# Antibody Fv variants against an MGMT family protein

The target is an MGMT family protein from Micrococcales: MVDDLRLERILRAVEGIPEGQVATYGTIGKIVGESPRVVGNVMARWGSNVPWWRVVNARGEIPGHHHRVREHWEREGLLGPAHETGQETPSDGTLRVRLSNVAADVVILTANFERAVEDLPSDAASDSYS

The starting antibody Fv: VH: QVQLQESGPGLVKPSETLSLTCTVSGFSVSTRSLHWVRQAPGKGLEWLGVIFASGATNYNTPFTSRLTISVDTSKNQFSLKLSSVTAADTAVYYCARLSIGIFDHWGQGTLVTVSS VL: EIVLTQSPDFQSVTPKEKVTITCRASQSVGFALHWYQQKPDQSPKLLIKHASTLLSGIPSRFSGSGSGTDFTLTINSLEAEDAATYYCQQNFDLPFTFGQGTKLEIK

Modelled complex:
Amino acid sequence: MVDDLRLERILRAVEGIPEGQVATYGTIGKIVGESPRVVGNVMARWGSNVPWWRVVNARGEIPGHHHRVREHWEREGLLGPAHETGQETPSDGTLRVRLSNVAADVVILTANFERAVEDLPSDAASDSYS
Amino acid sequence: QVQLQESGPGLVKPSETLSLTCTVSGFSVSTRSLHWVRQAPGKGLEWLGVIFASGATNYNTPFTSRLTISVDTSKNQFSLKLSSVTAADTAVYYCARLSIGIFDHWGQGTLVTVSS
Amino acid sequence: EIVLTQSPDFQSVTPKEKVTITCRASQSVGFALHWYQQKPDQSPKLLIKHASTLLSGIPSRFSGSGSGTDFTLTINSLEAEDAATYYCQQNFDLPFTFGQGTKLEIK
């Protein structure tokens, strides 16, 4: 079970991903101090509350049913020339981004996250739900 | 404390652009997703769209060609522009903050009437 | 888009009676369903988040239940101050949507 503070921290880390860039579940997890599985569960339940199209798995894919993924990725320039040549036309129709081209810099993501959570209580204070 | 306050003209002519500003205090516009919701007289609430802290936007389908939501970090404000308005756009417009999946703070709302 | 249908649209209620308002989603929203109270000329006020969690400061006569597609808001002993319009709202999927509203009046 993810409490409200942990949830908010994960969502704000996702908000820190710049336009035209992505981050993996694992990278977000390292930044916020959560496992990739916890990040994935939060995204499955709460992804509509953040720019969810900027969070991908290690293959550069978004698992599950995410309508309008192509629209978002086209708008942000996340589909490179490889998609036009058919390189990103997998047999199952799954869209991928090329992480080497579009993965956000972890240092920048961490800085964005730290600014975004400045007004949240510390981890010790978050344990004081009554 | 956290406050949101809508401002803008109360009367807009048909075919023109409705423009509203939400002034925020108690938090930075750059740290939360910010939403516009409207309510036509005697009707229910209608979600219009969001600007995320990152600057990304998402608009309700009927409004994708007419709606622009933007932020001015230096003034701690975000705004709504709705082009080509008709009488159907007459409503009370609310700005609201989303936190932990809920609209935890709302502006008081501002009525915009679209009339000749 | 996920359509939320409330029932009833309107109810006239005697004080101290139990009131039940339902919200049905056109597809599952899990627990991402919230209840708002709106009094005339006021902005909406959140009562219940995540189907059943009562917000701090909300009277205990309010409760919520359900998951998936079927949700209920209950007022166990109606007070005169509870006359208002009630909305359910989902944020499981974009676009976010509200129910059409349930107006409660005091007899």

The site is mostly helical. Target Asp4, Glu8, Arg12 and Glu15 form a charged stretch, and a second patch runs from Arg45 and Trp46 through Ser48 and Asn49 to Trp53 and Arg54. The heavy chain reaches both, while the light chain lies mainly against the second.

Every statement about binding here rests on computed structures and computed outcomes, with no experimental measurement behind it. Antibody residues are marked heavy or light and numbered sequentially along each chain; unmarked residues belong to the target. Each mutant is compared with the parent sequence, the best design so far, and its mutations are carried forward only if it ranks higher.

## CDR-H3, CDR-L1 and the edge of CDR-H2

The first mutant is heavy I100V / light F31D. Heavy Ile100, in CDR-H3, rests against target Asp4 and Glu8 and makes a backbone hydrogen bond to Glu8. Light Phe31, in CDR-L1, only grazes Arg45. The modelled interface improves, and this mutant becomes the parent sequence.

Heavy Val100 keeps the old contacts and adds target Leu7, light Asp31 forms a salt bridge with Arg45, and heavy Ser54 gains a hydrogen bond to Glu15. Trading a nearly idle aromatic ring for a complementary charge plausibly helps, though neither mutation is tested alone.

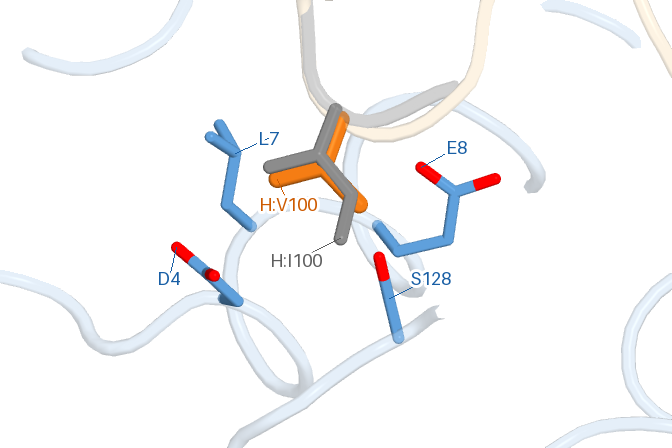
Heavy I100V beside target Asp4, Leu7 and Glu8, with the old side chain gray, the new one orange and target residues blue. Each close-up shows one of several predicted models, with close polar atoms joined by dashes; some don't hold up in repeat predictions, and the text doesn't count them.

Heavy A56S alters a CDR-H2 alanine that touches target Trp53. The modelled interface is about as good as before, so the parent sequence stays. Heavy Ser56 hydrogen-bonds to Arg54, but the Trp53 contact goes, as do the bonds from heavy Ser54 to Glu15. The gains and losses may simply cancel.

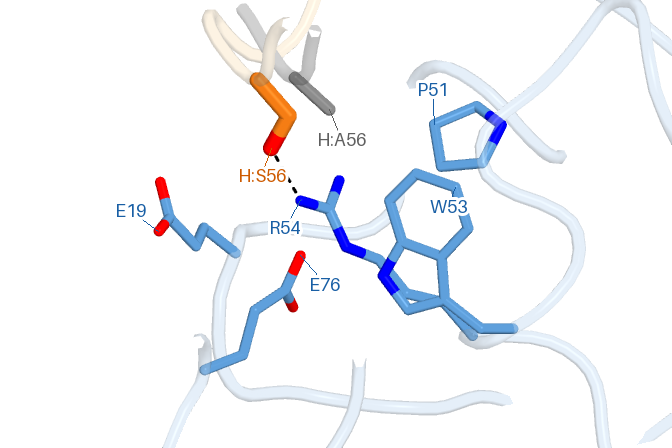
Heavy A56S with target Glu19, Pro51, Trp53 and Arg54.

## CDR-H1, the light-chain loops and their neighbours

In heavy R32D / light L55S, the first mutation replaces a CDR-H1 arginine that forms salt bridges with target Glu8 and Asp119 while lying against the like-charged Arg12. Light Leu55, in CDR-L2, only brushes Tyr129. The pair is predicted to destabilize the complex.

Heavy Asp32 pairs with target Arg12, but gives up both earlier salt bridges and sits close to Glu8. This mixed patch seems to suit a positive side chain better, although the light-chain mutation may share the blame.

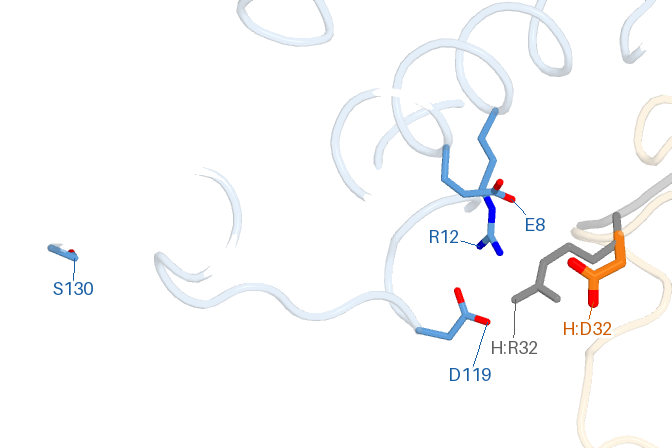
Heavy R32D among target Glu8, Arg12 and Asp119.

Light H50L/L94Y changes the CDR-L2 histidine that lies on target Trp46 and the CDR-L3 leucine that lies on Ser48. The modelled interface deteriorates sharply.

Light Leu50 still meets Trp46, and light Tyr94 touches Ser48 and Trp52 and hydrogen-bonds to the Ser48 backbone. The losses are elsewhere: heavy Ala53 lets go of Glu15, and heavy Ser54 loses its backbone bond to it. Accommodating the new side chains may pull CDR-H2 out of register, but their effects cannot be separated.

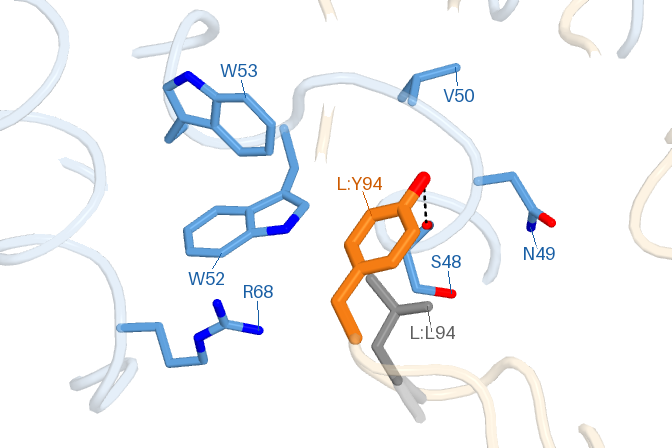
Light L94Y near target Ser48, Asn49 and Trp52.

Heavy R32Y/S54D replaces the arginine that bridges target Glu8 and Asp119, along with the CDR-H2 serine that hydrogen-bonds to Glu15. A large destabilization of the complex is predicted.

Heavy Tyr32 hydrogen-bonds to Arg12 and Asp119, and heavy Asp54 leaves Glu15 for a salt bridge with Arg54. Neutral hydrogen bonds may be a poor substitute for the arginine's charge pairs, and a new carboxylate near Glu15 and Glu19 could add to the cost.

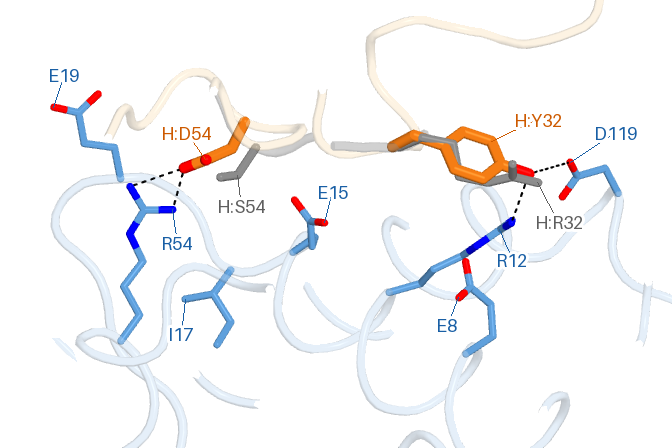
Heavy R32Y/S54D with target Glu8, Arg12, Glu15, Arg54 and Asp119.

## CDR-H2 and the surface from Glu15 to Asn49

Heavy Y59W/L98N changes a CDR-H2 tyrosine that scarcely reaches target Arg68 and a CDR-H3 leucine that leans on Asn49. Here the modelled interface deteriorates. Heavy Trp59 finds no lasting contact, while heavy Asn98 hydrogen-bonds to Asn49. That bond may not repay the cost of removing an amide from water, though the larger ring could also be at fault.

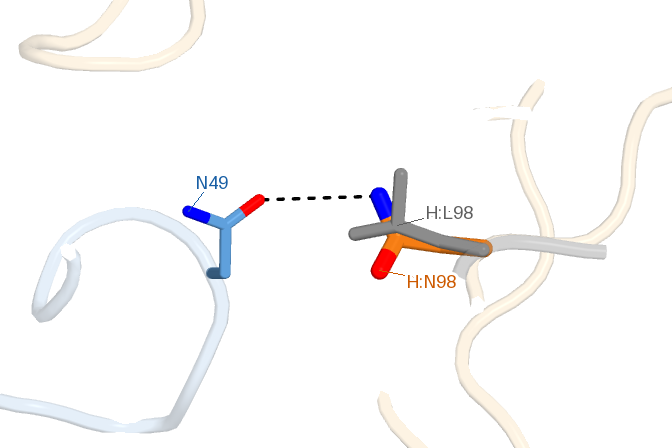
Heavy L98N beside target Asn49.

The next mutant is heavy F52Y / light D31R. Heavy Phe52 lies across target Asn49, Val50, Pro51 and Trp53, and light Asp31 pairs with Arg45. These mutations are predicted to destabilize the complex.

Heavy Tyr52 keeps the ring's contacts and adds Glu15, but light Arg31 has no steady partner, and heavy Ser54 loses its bonds to Glu15. With the aromatic packing preserved, suspicion falls on the positive charge introduced near target Arg45.

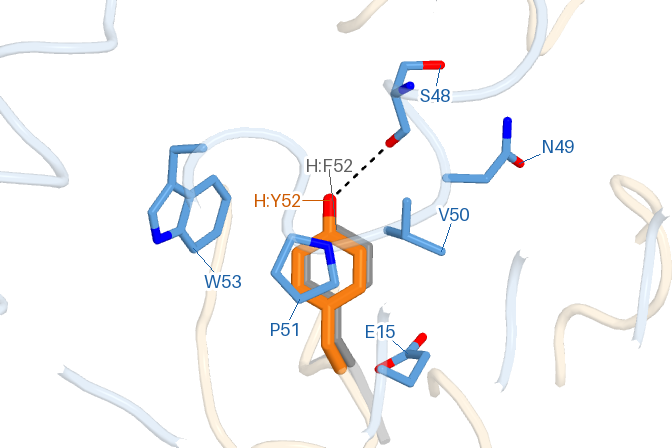
Heavy F52Y against target Glu15, Asn49, Val50, Pro51 and Trp53.

Heavy S54W puts tryptophan in place of the serine that hydrogen-bonds to target Glu15. The modelled interface deteriorates. Heavy Trp54 bonds to the Glu15 backbone and reaches Asn112, and heavy Ser33 gains a bond to Glu15, but heavy Ala53 loses its backbone bond to that residue. The bulky indole probably disturbs the seating of the loop, despite the added contacts.

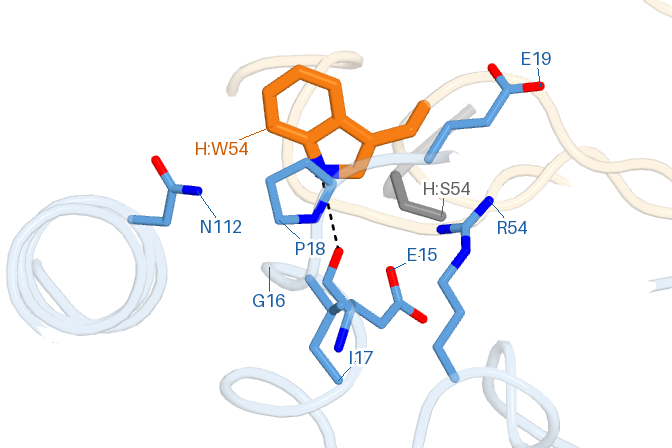
Heavy S54W near target Glu15, Arg54 and Asn112.

Heavy A53R changes the neighbouring alanine, which touches target Glu15 and holds it through a backbone hydrogen bond. This mutation is predicted to destabilize the complex.

Heavy Arg53 forms salt bridges with Glu8 and Glu15, but also comes close to the positive Arg12. Meanwhile heavy Arg32 loses its bridge to Glu8, and heavy Ser54 loses a bond to Glu15. The new arginine appears to compete for partners that are already engaged.

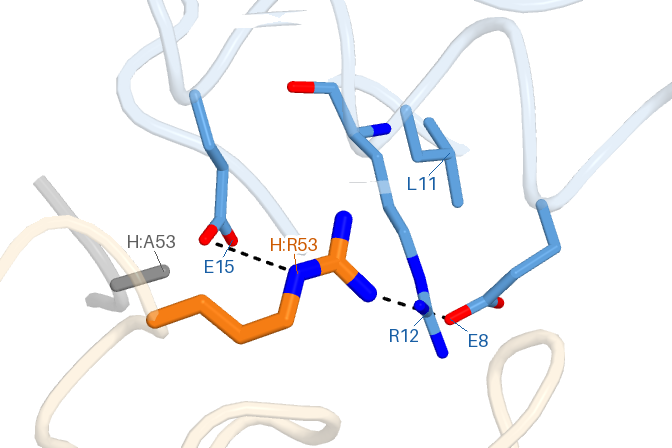
Heavy A53R with target Glu8, Leu11, Arg12 and Glu15.

## Aromatic residues around Ser48 and Pro51

Heavy F52K / light F92E replaces two phenylalanines. The heavy one covers target Asn49, Val50, Pro51 and Trp53, and the light one, in CDR-L3, makes a backbone hydrogen bond to Ser48. The modelled interface deteriorates severely.

No reliable binding arrangement emerges, so new contacts cannot be assigned. Lysine is probably a poor replacement for a flat ring on this largely nonpolar patch, but either mutation could contribute.

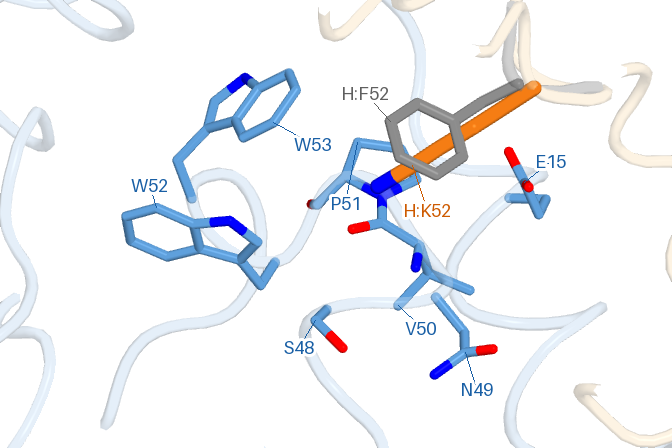
Heavy F52K, overlaid on the parent's pose, with target Asn49, Val50, Pro51 and Trp53.

Light F92V changes only the phenylalanine whose backbone bonds to target Ser48. The prediction is a less stable complex. Light Val92 keeps that bond, yet light Leu94 slips off Ser48 and heavy Ser54 loses a bond to Glu15. The mutated residue's own contacts do not explain the result; the ring may help to shape CDR-L3.

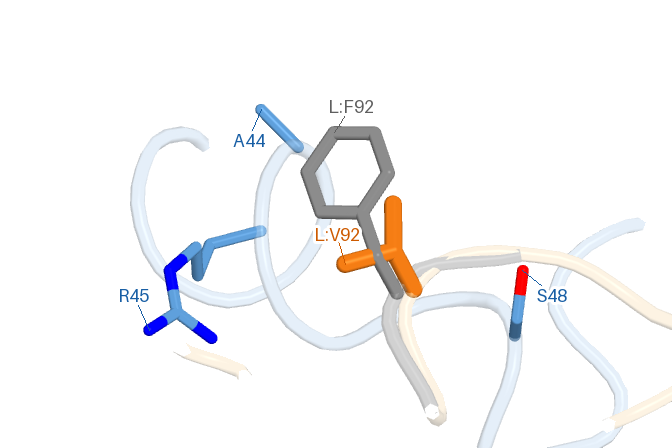
Light F92V beside target Ala44, Arg45 and Ser48.

Heavy F52Y/S54G adds a hydroxyl to the ring over target Pro51 and Trp53 and removes the side chain of the serine bonded to Glu15. The modelled interface holds roughly level, and neither mutation is kept.

Heavy Tyr52 retains the packing and hydrogen-bonds to the Ser48 backbone, while heavy Gly54 makes no persistent contact. The serine's bonds seem dispensable, at least alongside this tyrosine.

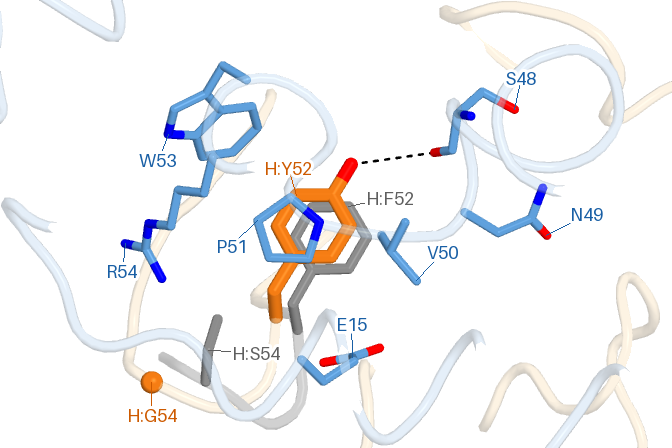
Heavy F52Y/S54G with target Glu15, Ser48, Pro51, Trp53 and Arg54.

Heavy F52Y now appears alone, at the ring that spans target Asn49, Val50, Pro51 and Trp53. Predicted stability is essentially unchanged, and the parent sequence keeps phenylalanine.

Heavy Tyr52 preserves those contacts, touches Glu15 and bonds to the Ser48 backbone, which suggests that the ring does the work and the hydroxyl adds little. It also points to light D31R as the likely liability in the earlier pairing.

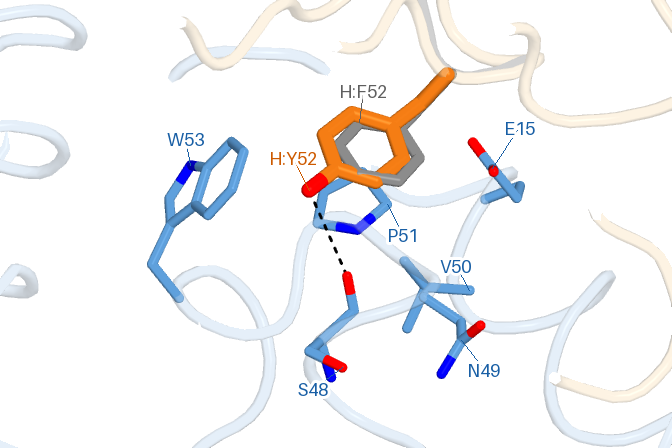
Heavy F52Y with target Glu15, Ser48, Asn49, Pro51 and Trp53.

## CDR-L3 and CDR-H3

Heavy I102F / light L94K changes a CDR-H3 isoleucine in glancing contact with target Tyr129 and the leucine resting on Ser48. The pair is predicted to destabilize the complex greatly.

Heavy Phe102 only skims Asp4, and light Lys94 trades its packing for a hydrogen bond to the Ser48 backbone. Some contacts appear elsewhere, but CDR-H2 loses packing against Trp53 and Glu15. Extra bulk in CDR-H3 or a positive charge near target Arg68 could each unsettle the fit.

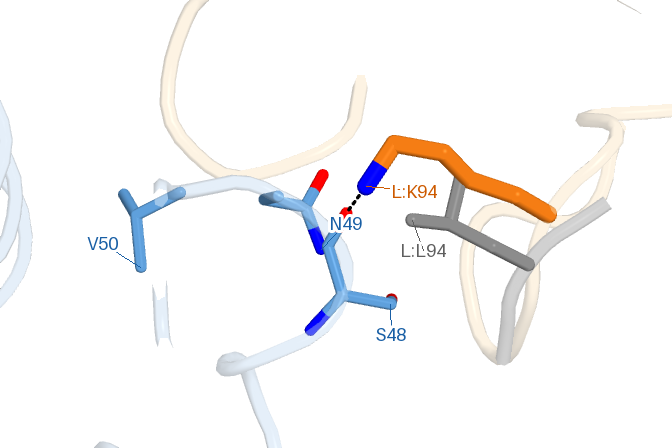
Light L94K near target Ser48, Asn49 and Val50.

Light L94Q replaces the same leucine on target Ser48, with no accompanying mutation. The modelled interface improves, and the glutamine enters the parent sequence.

Light Gln94 hydrogen-bonds to the Ser48 backbone and lies against Trp52, while heavy Ala56 and heavy Asn58 pick up Pro51 and His72, respectively. A flexible, neutral amide may supply this bond without disturbing its surroundings. Tyrosine and lysine make the same bond, but their companion mutations prevent a clean comparison.

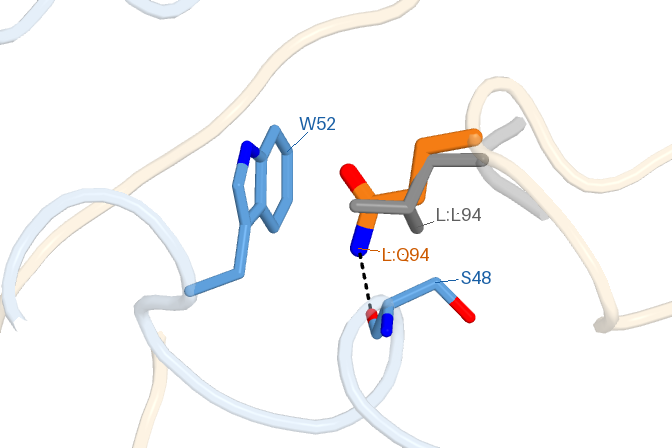
Light L94Q beside target Ser48 and Trp52.

## Loops facing Leu7, Glu15 and Trp46

Next is heavy A56T/V100P. In the current parent, heavy Ala56 touches target Pro51 and Trp53, and heavy Val100 touches Asp4 and Tyr129. The mutations are predicted to stabilize the complex, and both are carried forward.

The Fv shifts on the target. Heavy Thr56 hydrogen-bonds to Glu19 and Arg54, heavy Pro100 settles against Leu7 and Trp46, and heavy Arg32 gains packing with Glu8 and Leu11. A few contacts go, including that of heavy Phe52 with Asn49. Proline may stiffen CDR-H3 against a hydrophobic patch, and threonine reaches a polar partner that serine does not, but the credit belongs to the pair.

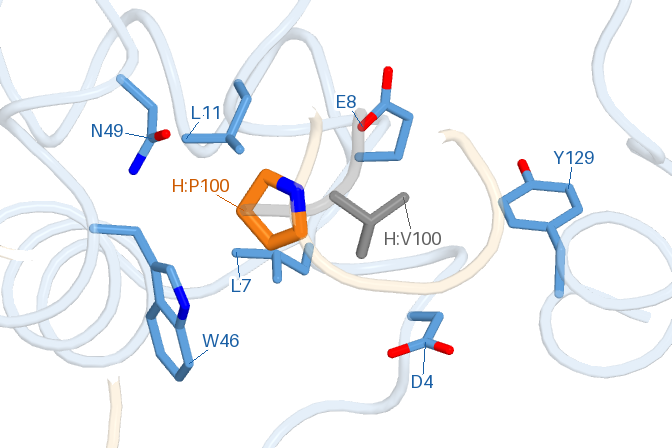
Heavy V100P with target Asp4, Leu7, Trp46 and Tyr129.

In heavy S33A / light D31L, the CDR-H1 serine bonds to target Glu15 through both backbone and side chain, and also to the Asn49 backbone. Light Asp31 pairs with Arg45. The modelled interface neither improves nor deteriorates appreciably, so the parent sequence stands.

Heavy Ala33 keeps only the backbone bond to Glu15, and light Leu31 brushes Met1 and Trp46. Light Ala32 gains contact with Trp46, while heavy Ile102 takes over Glu8 and Leu120 from heavy Phe103. New packing may offset the lost polar bonds, or those bonds may be worth little.

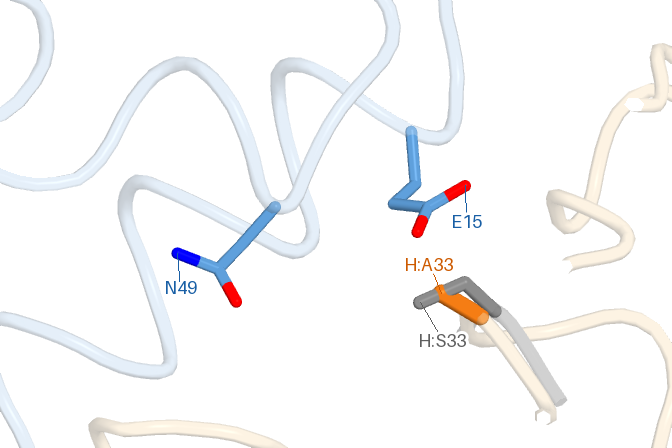
Heavy S33A beside target Glu15 and Asn49.

## The whole interface

The best design carries heavy A56T/I100P and light F31D/L94Q. Its modelled interface is greatly improved over the start and is predicted with confidence.

Its sequence: VH: QVQLQESGPGLVKPSETLSLTCTVSGFSVSTRSLHWVRQAPGKGLEWLGVIFASGTTNYNTPFTSRLTISVDTSKNQFSLKLSSVTAADTAVYYCARLSPGIFDHWGQGTLVTVSS VL: EIVLTQSPDFQSVTPKEKVTITCRASQSVGDALHWYQQKPDQSPKLLIKHASTLLSGIPSRFSGSGSGTDFTLTINSLEAEDAATYYCQQNFDQPFTFGQGTKLEIK

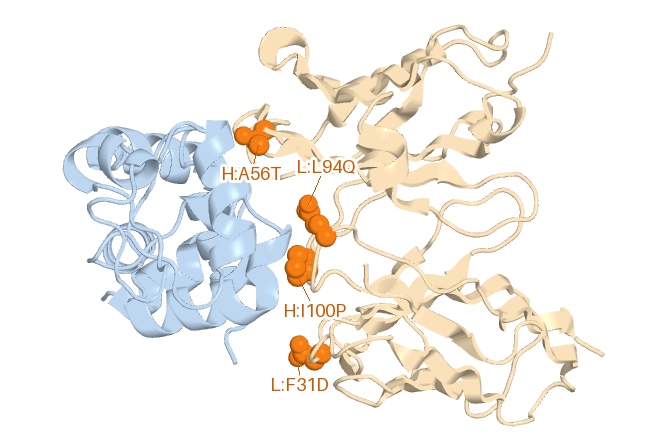
The final complex, with the target pale blue, the Fv pale orange and side chains that differ from the start as orange spheres.

On the target's charged helix, the predictions favor heavy Arg32, which ends up bridging Glu8 and Glu15, and a small residue at heavy 53 whose backbone holds Glu15. Over target Val50, Pro51 and Trp53, they favor an aromatic ring at heavy 52, either phenylalanine or tyrosine. Heavy Pro100 against Leu7 and Trp46 is favored together with heavy Thr56, whose hydroxyl meets Glu19 and Arg54.

CDR-L3 holds target Ser48 and Asn49, with glutamine preferred to leucine at light 94 and phenylalanine to valine at light 92. Around it, light Asp31, light Lys49 and light Asp93 pair with Arg45, Asp4 and Arg68, respectively, although the first of these bridges appears replaceable.

The predictions disfavor arginine at heavy 53, tryptophan at heavy 54 and, probably, a positive charge at light 31. Paired mutations also argue, less directly, against removing heavy Arg32 or replacing the interface phenylalanines with charged residues. Overall, they favor side chains that complement the local surface while leaving the heavy-chain loops seated on target Glu8 and Glu15.